# Side-chain edits in a minibinder against NusB

A protein surface rich in charged residues poses an awkward chemical problem, because its side chains are already well served by water and a binder must repay the cost of displacing it. The site considered here, on the transcription antitermination protein NusB, combined an arginine-rich segment with a small nonpolar patch bordered by acids. Structures and outcomes alike were computed rather than measured, with each edit judged by how favorable the modelled interface appeared.

Target sequence: MRWSSREPAVTATRRRSGRRHRGRELALRVLFELEGSAKDPEKTLLYQADDMGAAADVLAFARSLVWGTLRQLDTIEASISAASVHWRLEEIGKVERAVLRLGGYELLFEPSVPAAVVIDESVELAKAYAGGEAAGYVNGVLGHIAEQQRVGRAAQ

Starting binder sequence: DDIEEALAFLDVLDPEDLAGLQRYERLVARKIRRLPPGSRARRAFEELRALLREQIARHEAAEGGSEEEIDAADAESAREIEELKARIRQ

The predicted pose of the binder on its target:
Amino acid sequence: MRWSSREPAVTATRRRSGRRHRGRELALRVLFELEGSAKDPEKTLLYQADDMGAAADVLAFARSLVWGTLRQLDTIEASISAASVHWRLEEIGKVERAVLRLGGYELLFEPSVPAAVVIDESVELAKAYAGGEAAGYVNGVLGHIAEQQRVGRAAQ
Amino acid sequence: DDIEEALAFLDVLDPEDLAGLQRYERLVARKIRRLPPGSRARRAFEELRALLREQIARHEAAEGGSEEEIDAADAESAREIEELKARIRQ
């Protein structure tokens, strides 16, 4: 089944969502589709990019996020599990898992992006695709991971 | 550290993303309140907040404008970002 888009309609002007936001949306769609499947990540990237009308730079950004997340998935999931003491990852919604994996990747492995930006972008994705309760949960889990990263770096 | 964070914010700005600029302005406002008055870091974040507000206003003023007006606004925003990065690095 195709992933359904919740993006606003393109206006008559040139105003559109930013390149980084669209790249995160694309990465989210891919990670969502790959979970529990044997699908090829690169073919899924290309299919979703085409479906979404993503420009080459949006696709390149999303590709980096998807592959980074997949290569580090065990570490990312361990951090999510530690931050989510009352819930196992598989017990939350599929959208929330994909957002947490993507945001977790950026927090742990993209130090050049401000943690506040990563959390804000992740919360917006969760809100758009899963609603306010999901956004609150995502905010709490990623906030905890960001705090643990800050404490760990200060101790070194 | 806080100076590096201000530079990192500047590296992720997208003048075309009005909603993003508005959210980031609020994140930066919250950060300022946690920084010591008179500190170099607080001044850097105050300049960043002012830049965000100018870019929001420029985006709103260019709404519905010609392609040339929008391109000029975006180019001006890009120059302002690089100028602020240079000032903060000093």

In the starting model, Ala8, Phe9 and Val12 of the binder's first helix gathered around target Pro114. The following loop brought Asp14 and Asp17 against target Gly18. From the second helix, Tyr24 and Leu27 rested on target Val117 and Ala116, respectively, while Arg23 paired with target Asp120 and Glu121. Each step altered the best binder so far, called the working design.

## Step 1: L13P, H59F and E67D

Binder Leu13 in the loop, His59 in the third helix and Glu67 in the fourth had no persistent target contacts. Adding L13P, H59F and E67D was predicted to make binding much weaker. The variant could not be placed reliably on the target. Proline may have distorted the loop, but the contacts offered no explanation.

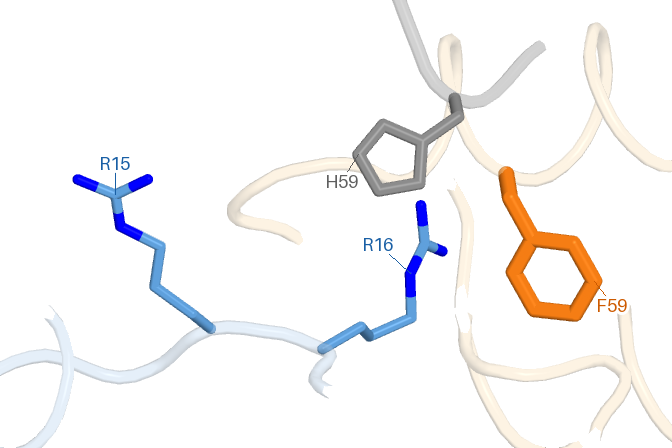
H59F is shown with target Arg15 and Arg16, with the old side chain gray, the new one orange and the target's residues blue. Only one of the repeated predictions is pictured each time, with dashes for its possible hydrogen bonds; a bond that most other predictions lack is treated as absent in the text.

## Step 2: D14E and L27Q

Binder Asp14 touched target Gly18 and hydrogen-bonded to the Arg19 backbone, while Leu27 lay against target Ala116 and Asp120. In the model, this variant bound far less tightly than the working design. Glu14 added a salt bridge to target Arg19 and a hydrogen bond to the Arg20 backbone, but Gln27 lost Asp120. Weaker packing by the polar glutamine may have outweighed those gains.

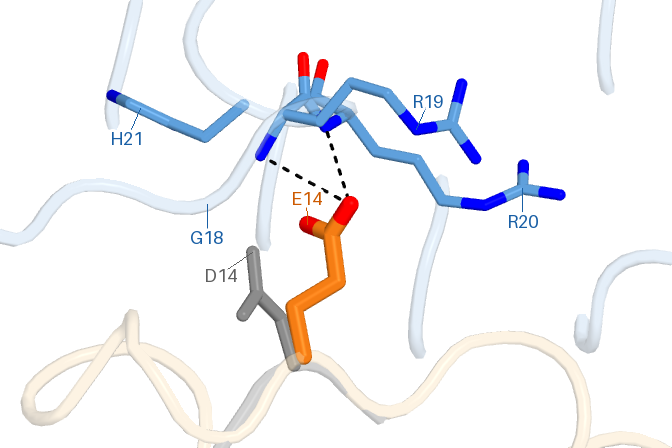
D14E is shown beside target Gly18, Arg19, Arg20 and His21.

## Step 3: V12W, D14Y and E63D

Binder Val12 nestled against target Arg20, Pro114 and Val117, Asp14 held the target backbone at Arg19, and Glu63, in a later loop, had no regular partner. Once these edits were made, the expected grip was far looser, and no dependable arrangement emerged. The aromatic rings plausibly crowded positions that had held small side chains.

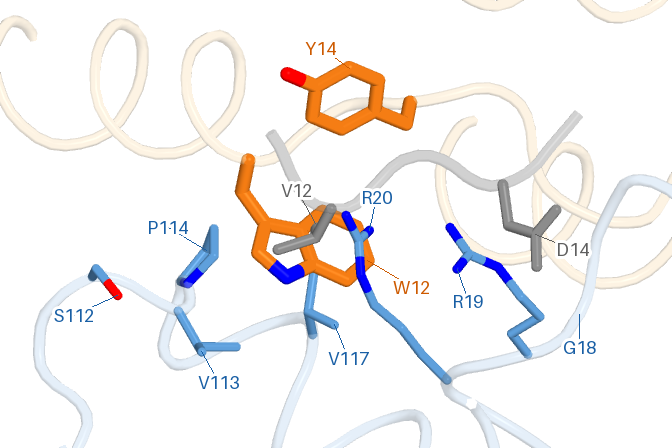
V12W and D14Y are shown with target residues including Arg19, Arg20, Pro114 and Val117.

## Step 4: A8E, V12W and R58M

Binder Ala8 and Val12 shared target Pro114, whereas Arg58 in the third helix made no lasting contact. Together, the edits made the binder stick much less tightly in the prediction, leaving its position uncertain. A carboxylate and a bulky indole both seemed ill suited to close packing around a proline, although neither was tested alone.

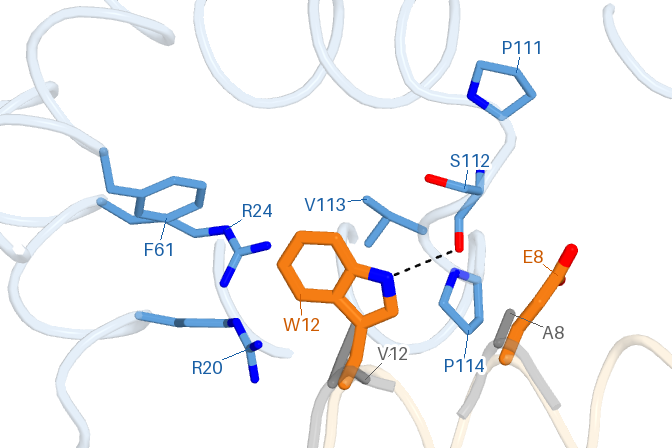
V12W and A8E are shown with target residues including Arg20, Val113 and Pro114.

## Step 5: D17P, R23H and E63D

Binder Asp17 touched target Gly18 and lay near the like charge of Glu121. Arg23 formed salt bridges with target Asp120 and Glu121 and leaned on Glu124, while Glu63 had no stable contact. With these edits in place, predicted engagement was far worse, and no binding mode was well defined. Histidine, shorter and mostly neutral, probably could not replace arginine among the acids, and proline may also have strained the loop.

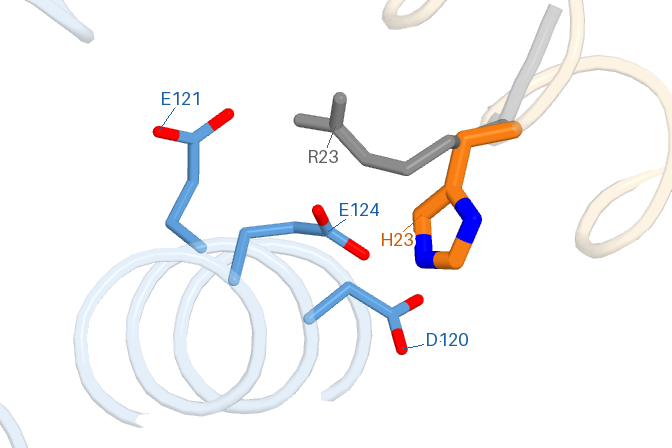
R23H is shown with target Asp120, Glu121 and Glu124.

## Step 6: D14Q and R58S

Binder Asp14 lay against target Gly18 and the Arg19 backbone, and Arg58 was not engaged. Computed binding under D14Q and R58S was impaired. Gln14 hydrogen-bonded to the backbone of target Arg19 and Arg20, while Ser58 remained unengaged. The added contacts did not explain the decline, though aspartate's combination of short reach and negative charge may have suited this segment better.

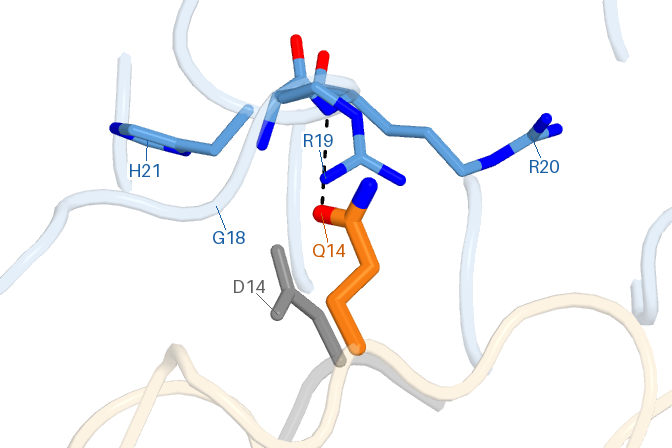
D14Q is shown beside target Gly18, Arg19, Arg20 and His21.

## Step 7: E5K, V12S and L13A

Binder Glu5 in the first helix grazed target Pro114, Val12 sat against Pro114, Val117 and Arg20, and Leu13 had no consistent contact. These edits were expected to weaken binding greatly, and the model settled on no clear complex. Serine offered little nonpolar surface, so position 12 may have needed valine's particular size and character. The added positive charge was another possible cause.

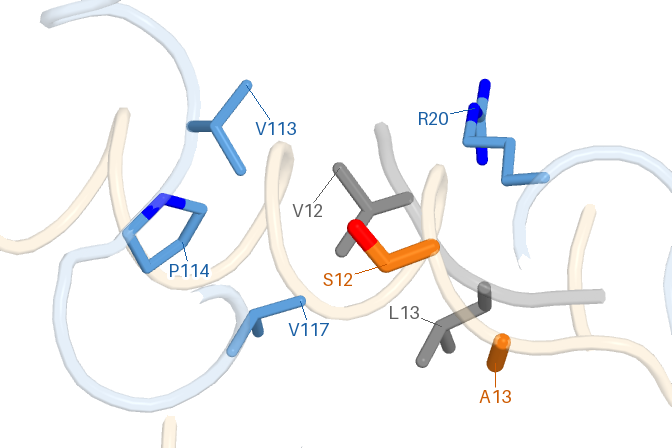
V12S and L13A are shown with target Arg20, Val113, Pro114 and Val117.

## Step 8: E16D and R23N

Binder Glu16 in the loop only brushed target Arg16, whereas Arg23 paired with target Asp120 and Glu121. The variant was predicted to bind far less tightly than the working design and could not be docked with confidence. Asparagine lacked both the charge and the length of arginine, making lost salt bridges a likely cause.

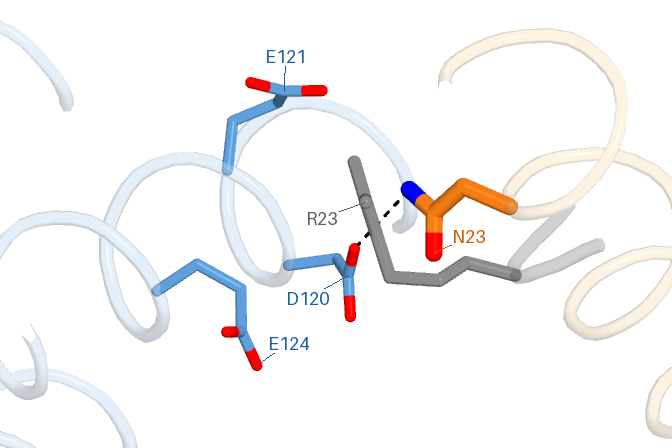
R23N is shown with target Asp120, Glu121 and Glu124.

## Step 9: R33A, E63A and D71W

Binder Arg33 in the second helix, Glu63 in the later loop and Asp71 in the fourth helix all lacked sustained target contacts. Once they were edited, the modelled grip was tighter, and this variant became the working design.

The new residues made no sustained contacts either. Instead, binder Asp14 gained a salt bridge to target Arg19, along with packing and a backbone hydrogen bond at Arg20, which binder Val12 ceased to touch. The benefit thus appeared indirect, perhaps through a better-seated loop, and could not be assigned to any single edit.

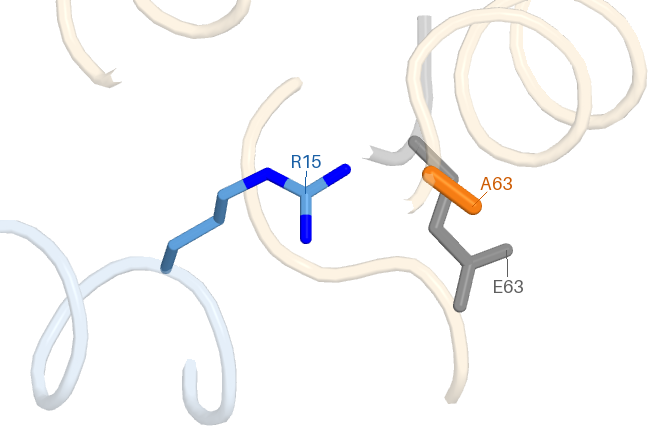
E63A is shown with target Arg15.

## Step 10: D17N, R23E and E67F

Binder Asp17 now hydrogen-bonded to the backbone of target Gly18, still near Glu121. Arg23 retained its salt bridges, and Glu67 had no regular partner. According to the prediction, these edits made the binder stick far less tightly, with no trustworthy placement. Glu23 would have faced the target's acids with a like charge, probably overwhelming any relief from neutralizing Asp17.

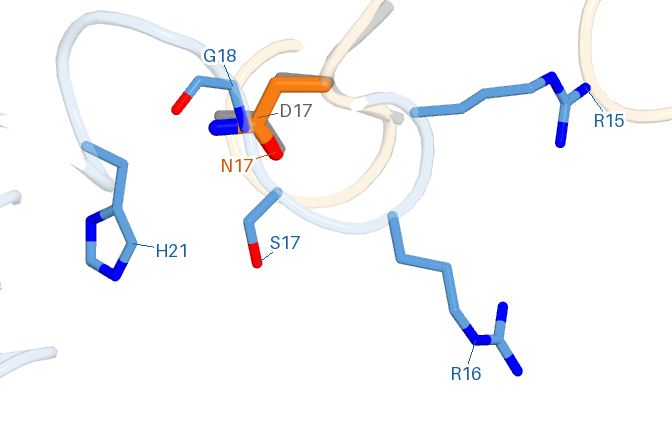
D17N is shown near target Arg16, Ser17 and Gly18, with the variant superimposed on the earlier design's pose.

## Step 11: A8Q, D17S and Y24D

Binder Ala8 touched target Pro114, Asp17 held Gly18, and Tyr24 covered Val117 while hydrogen-bonding to Glu121. With these edits in place, the target was expected to be engaged much less well, and the complex was poorly defined. Aspartate at position 24 removed an aromatic surface and brought negative charge toward target Glu121, either of which could have contributed.

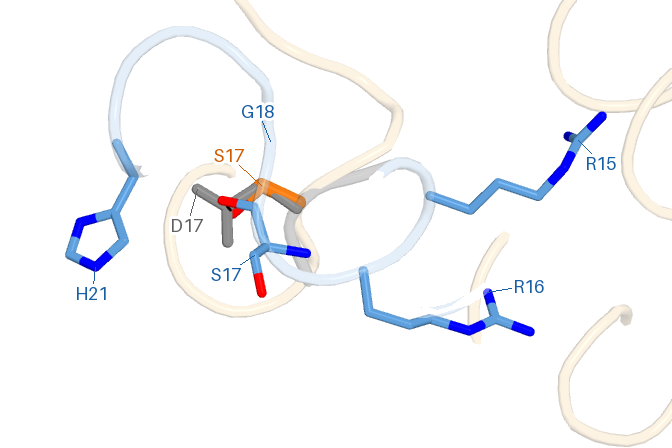
D17S is shown near target Arg16, Ser17, Gly18 and His21.

## Step 12: E16S and H59F

Binder Glu16 now lay against target Gly18 and held Arg19 through a salt bridge and a backbone hydrogen bond, while His59 had no persistent contact. Predicted binding was severely impaired.

Ser16 merely skimmed target Arg14 through Ser17, and Phe59 settled against Arg14. Binder Val12 regained target Arg20, but Asp11 and Asp14 lost their hydrogen bonds to it, and Asp14 lost its salt bridge to Arg19. This suggested that the loop's polar contacts depended on one another.

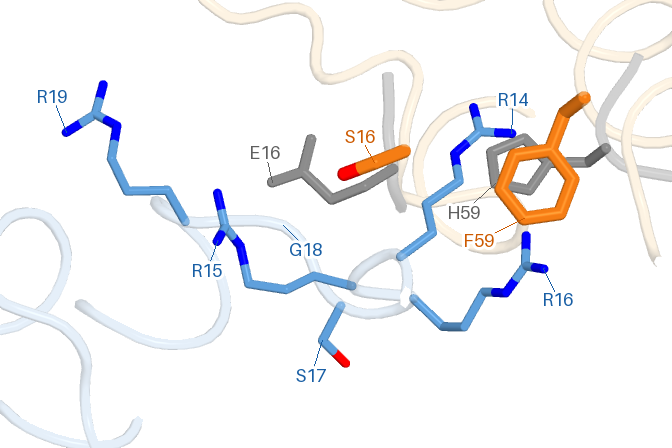
E16S and H59F are shown with target Arg14 through Arg19.

## Step 13: V12Y and D14N

Binder Val12 rested on target Pro114 and Val117, while Asp14 bound the backbone and side chains of target Arg19 and Arg20. Adding these edits was computed to make binding much weaker, without a credible bound arrangement. Tyrosine may have been too large for the patch, and asparagine, though close to aspartate in shape, could not form salt bridges.

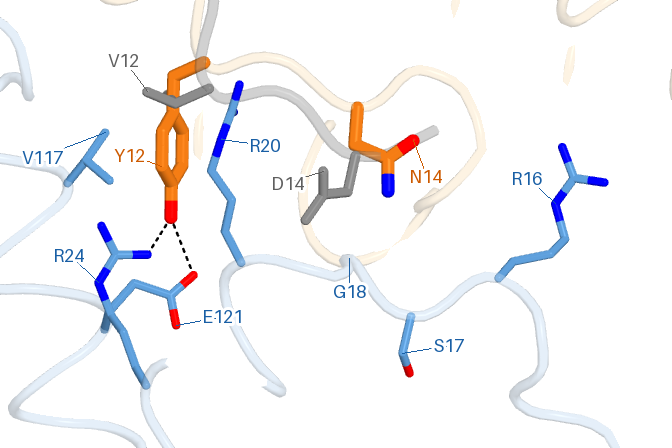
V12Y and D14N are shown with target residues including Gly18, Arg20 and Val117.

## Step 14: F9M and R23N

Binder Phe9 covered target Pro114 and Val117, and Arg23 faced the target's acidic cluster. This variant appeared in the model to bind far less tightly, and its orientation was unresolved. The result echoed the earlier loss with R23N, so the separate cost of exchanging a ring for flexible methionine remained unknown.

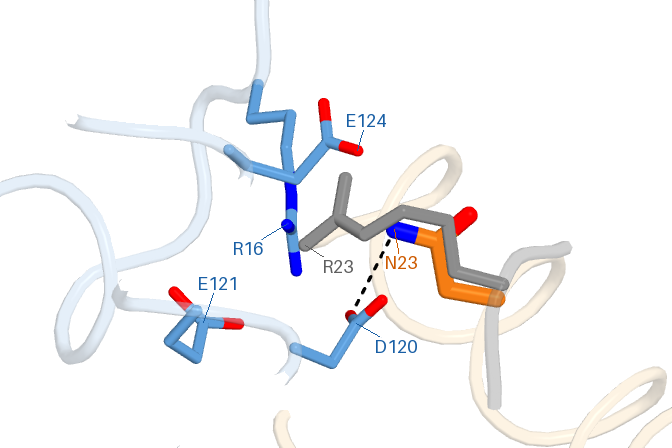
R23N is shown with target Arg16, Asp120, Glu121 and Glu124.

## Step 15: L13I, E16V and I70L

The backbone of binder Leu13 hydrogen-bonded to target Arg20, Glu16 held Gly18 and Arg19, and Ile70 in the fourth helix was not engaged. Once these edits were made, the predicted grip was looser.

Ile13 lost the hydrogen bond, Val16 lay against target Arg16, and Leu70 only grazed that arginine. Binder Asp14 also gave up its salt bridge to target Arg19 and its packing and backbone bond at Arg20. As with serine, replacing Glu16 may have unsettled the loop.

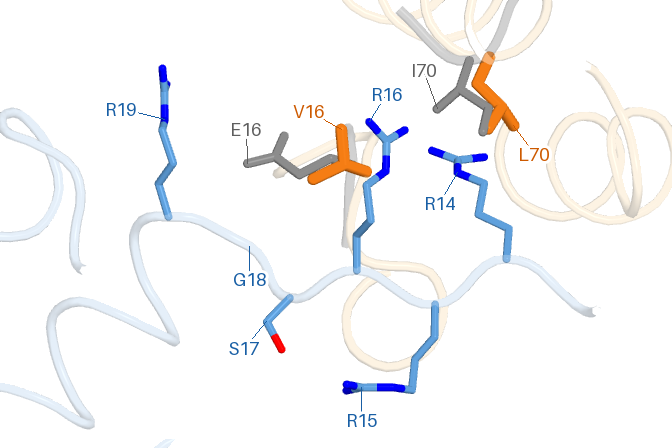
E16V and I70L are shown with target Arg14 through Arg19.

## Step 16: R23K and L27I

Binder Arg23 paired with target Asp120 and Glu121, while Leu27 lay across Ala116, Val117 and Asp120. These conservative edits made the binder stick far less tightly in the model, which found no convincing placement. Lysine kept the charge but lacked the broad guanidinium group that can span neighboring carboxylates. Isoleucine's different branching may also have spoiled the packing.

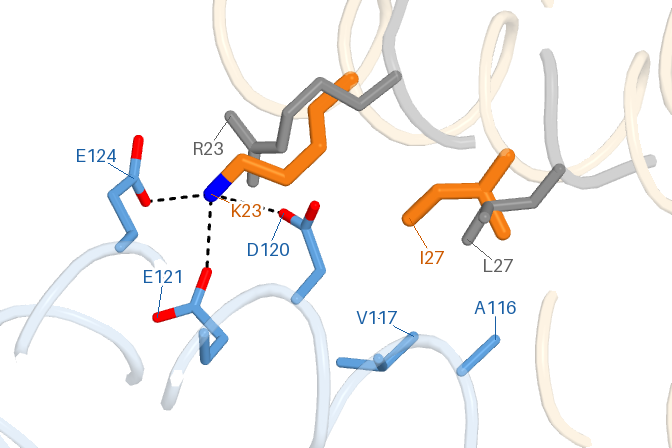
R23K and L27I are shown with target Ala116, Val117, Asp120, Glu121 and Glu124.

## Step 17: L18Y and I70E

Neither binder Leu18 in the second helix nor Ile70 in the fourth touched the target consistently. With L18Y and I70E in place, predicted engagement was better, and the variant became the working design.

Glu70 lay against target Arg16 and formed a salt bridge with it, while Tyr18 touched the same residue lightly. The new charge pair was a plausible source of the gain, although the edits were not separated.

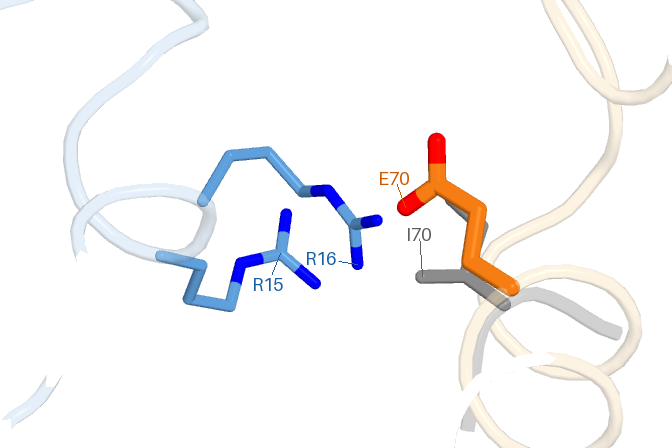
I70E is shown with target Arg15 and Arg16.

## Step 18: F9Y, D14E and E16R

Binder Phe9 covered target Pro114 and Val117, Asp14 held the Arg19 and Arg20 backbone and paired with Arg20, and Glu16 contacted Gly18 and the Arg19 backbone. Computed binding under these edits was severely impaired.

Tyr9 preserved the packing, and Glu14 kept the backbone bonds but shifted its salt bridge to target Arg19. The binder's new Arg16 made only glancing contact with target Arg16. Binder Val12 traded target Val117 for Arg20, and Asp11 lost its bond to Arg20. Repulsion from the target's arginines, perhaps compounded by the longer Glu14, may have displaced the loop.

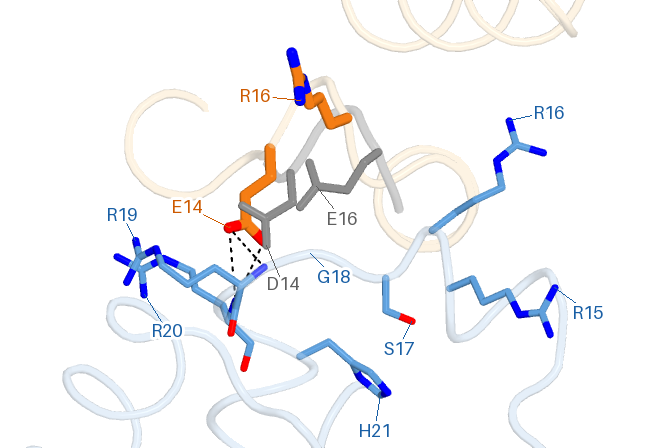
D14E and E16R are shown with target Arg15 through His21.

## The resulting design

The best design came from step 17 and carried R33A, E63A, D71W, L18Y and I70E. It was predicted to bind far better than the starting binder, with a confidently modelled interface.

Final binder sequence: DDIEEALAFLDVLDPEDYAGLQRYERLVARKIARLPPGSRARRAFEELRALLREQIARHEAAAGGSEEEEWAADAESAREIEELKARIRQ

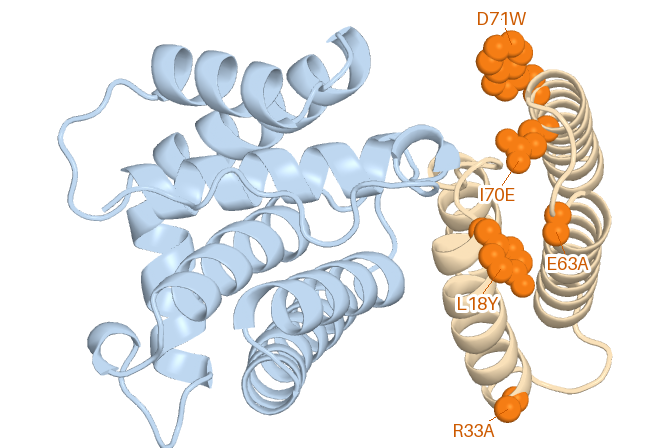
The final complex is shown with the target pale blue, the binder pale orange and the side chains that differ from the start as orange spheres.

## What the predictions favor at this site

On the target's Pro114, Ala116 and Val117, the predictions favored closely fitted nonpolar groups from the binder: small Ala8 and Val12, aromatic Phe9 and Tyr24, and Leu27. The neighboring target acids, Asp120 and Glu121, were best met by arginine at binder position 23, with the Tyr24 hydroxyl also bonding to Glu121.

The target's arginine-rich segment favored acidic partners. Binder Asp14 and Glu16 held its backbone around Arg19, supported by Asp17 against Gly18 and the Asp11 backbone at Arg20. In the final model, binder Glu70, Asp74 and His59 surrounded target Arg16, and Glu67 paired with target Arg15.

Because edits always came in groups, these preferences remained inferences. The predictions argued against bulky or polar replacements for binder Val12, charged or polar groups on the nonpolar patch, changes to the length or charge of the loop acids, and substitution of Arg23, even by lysine. Both predicted gains came from leaving those residues intact and editing positions that had no lasting hold on the target.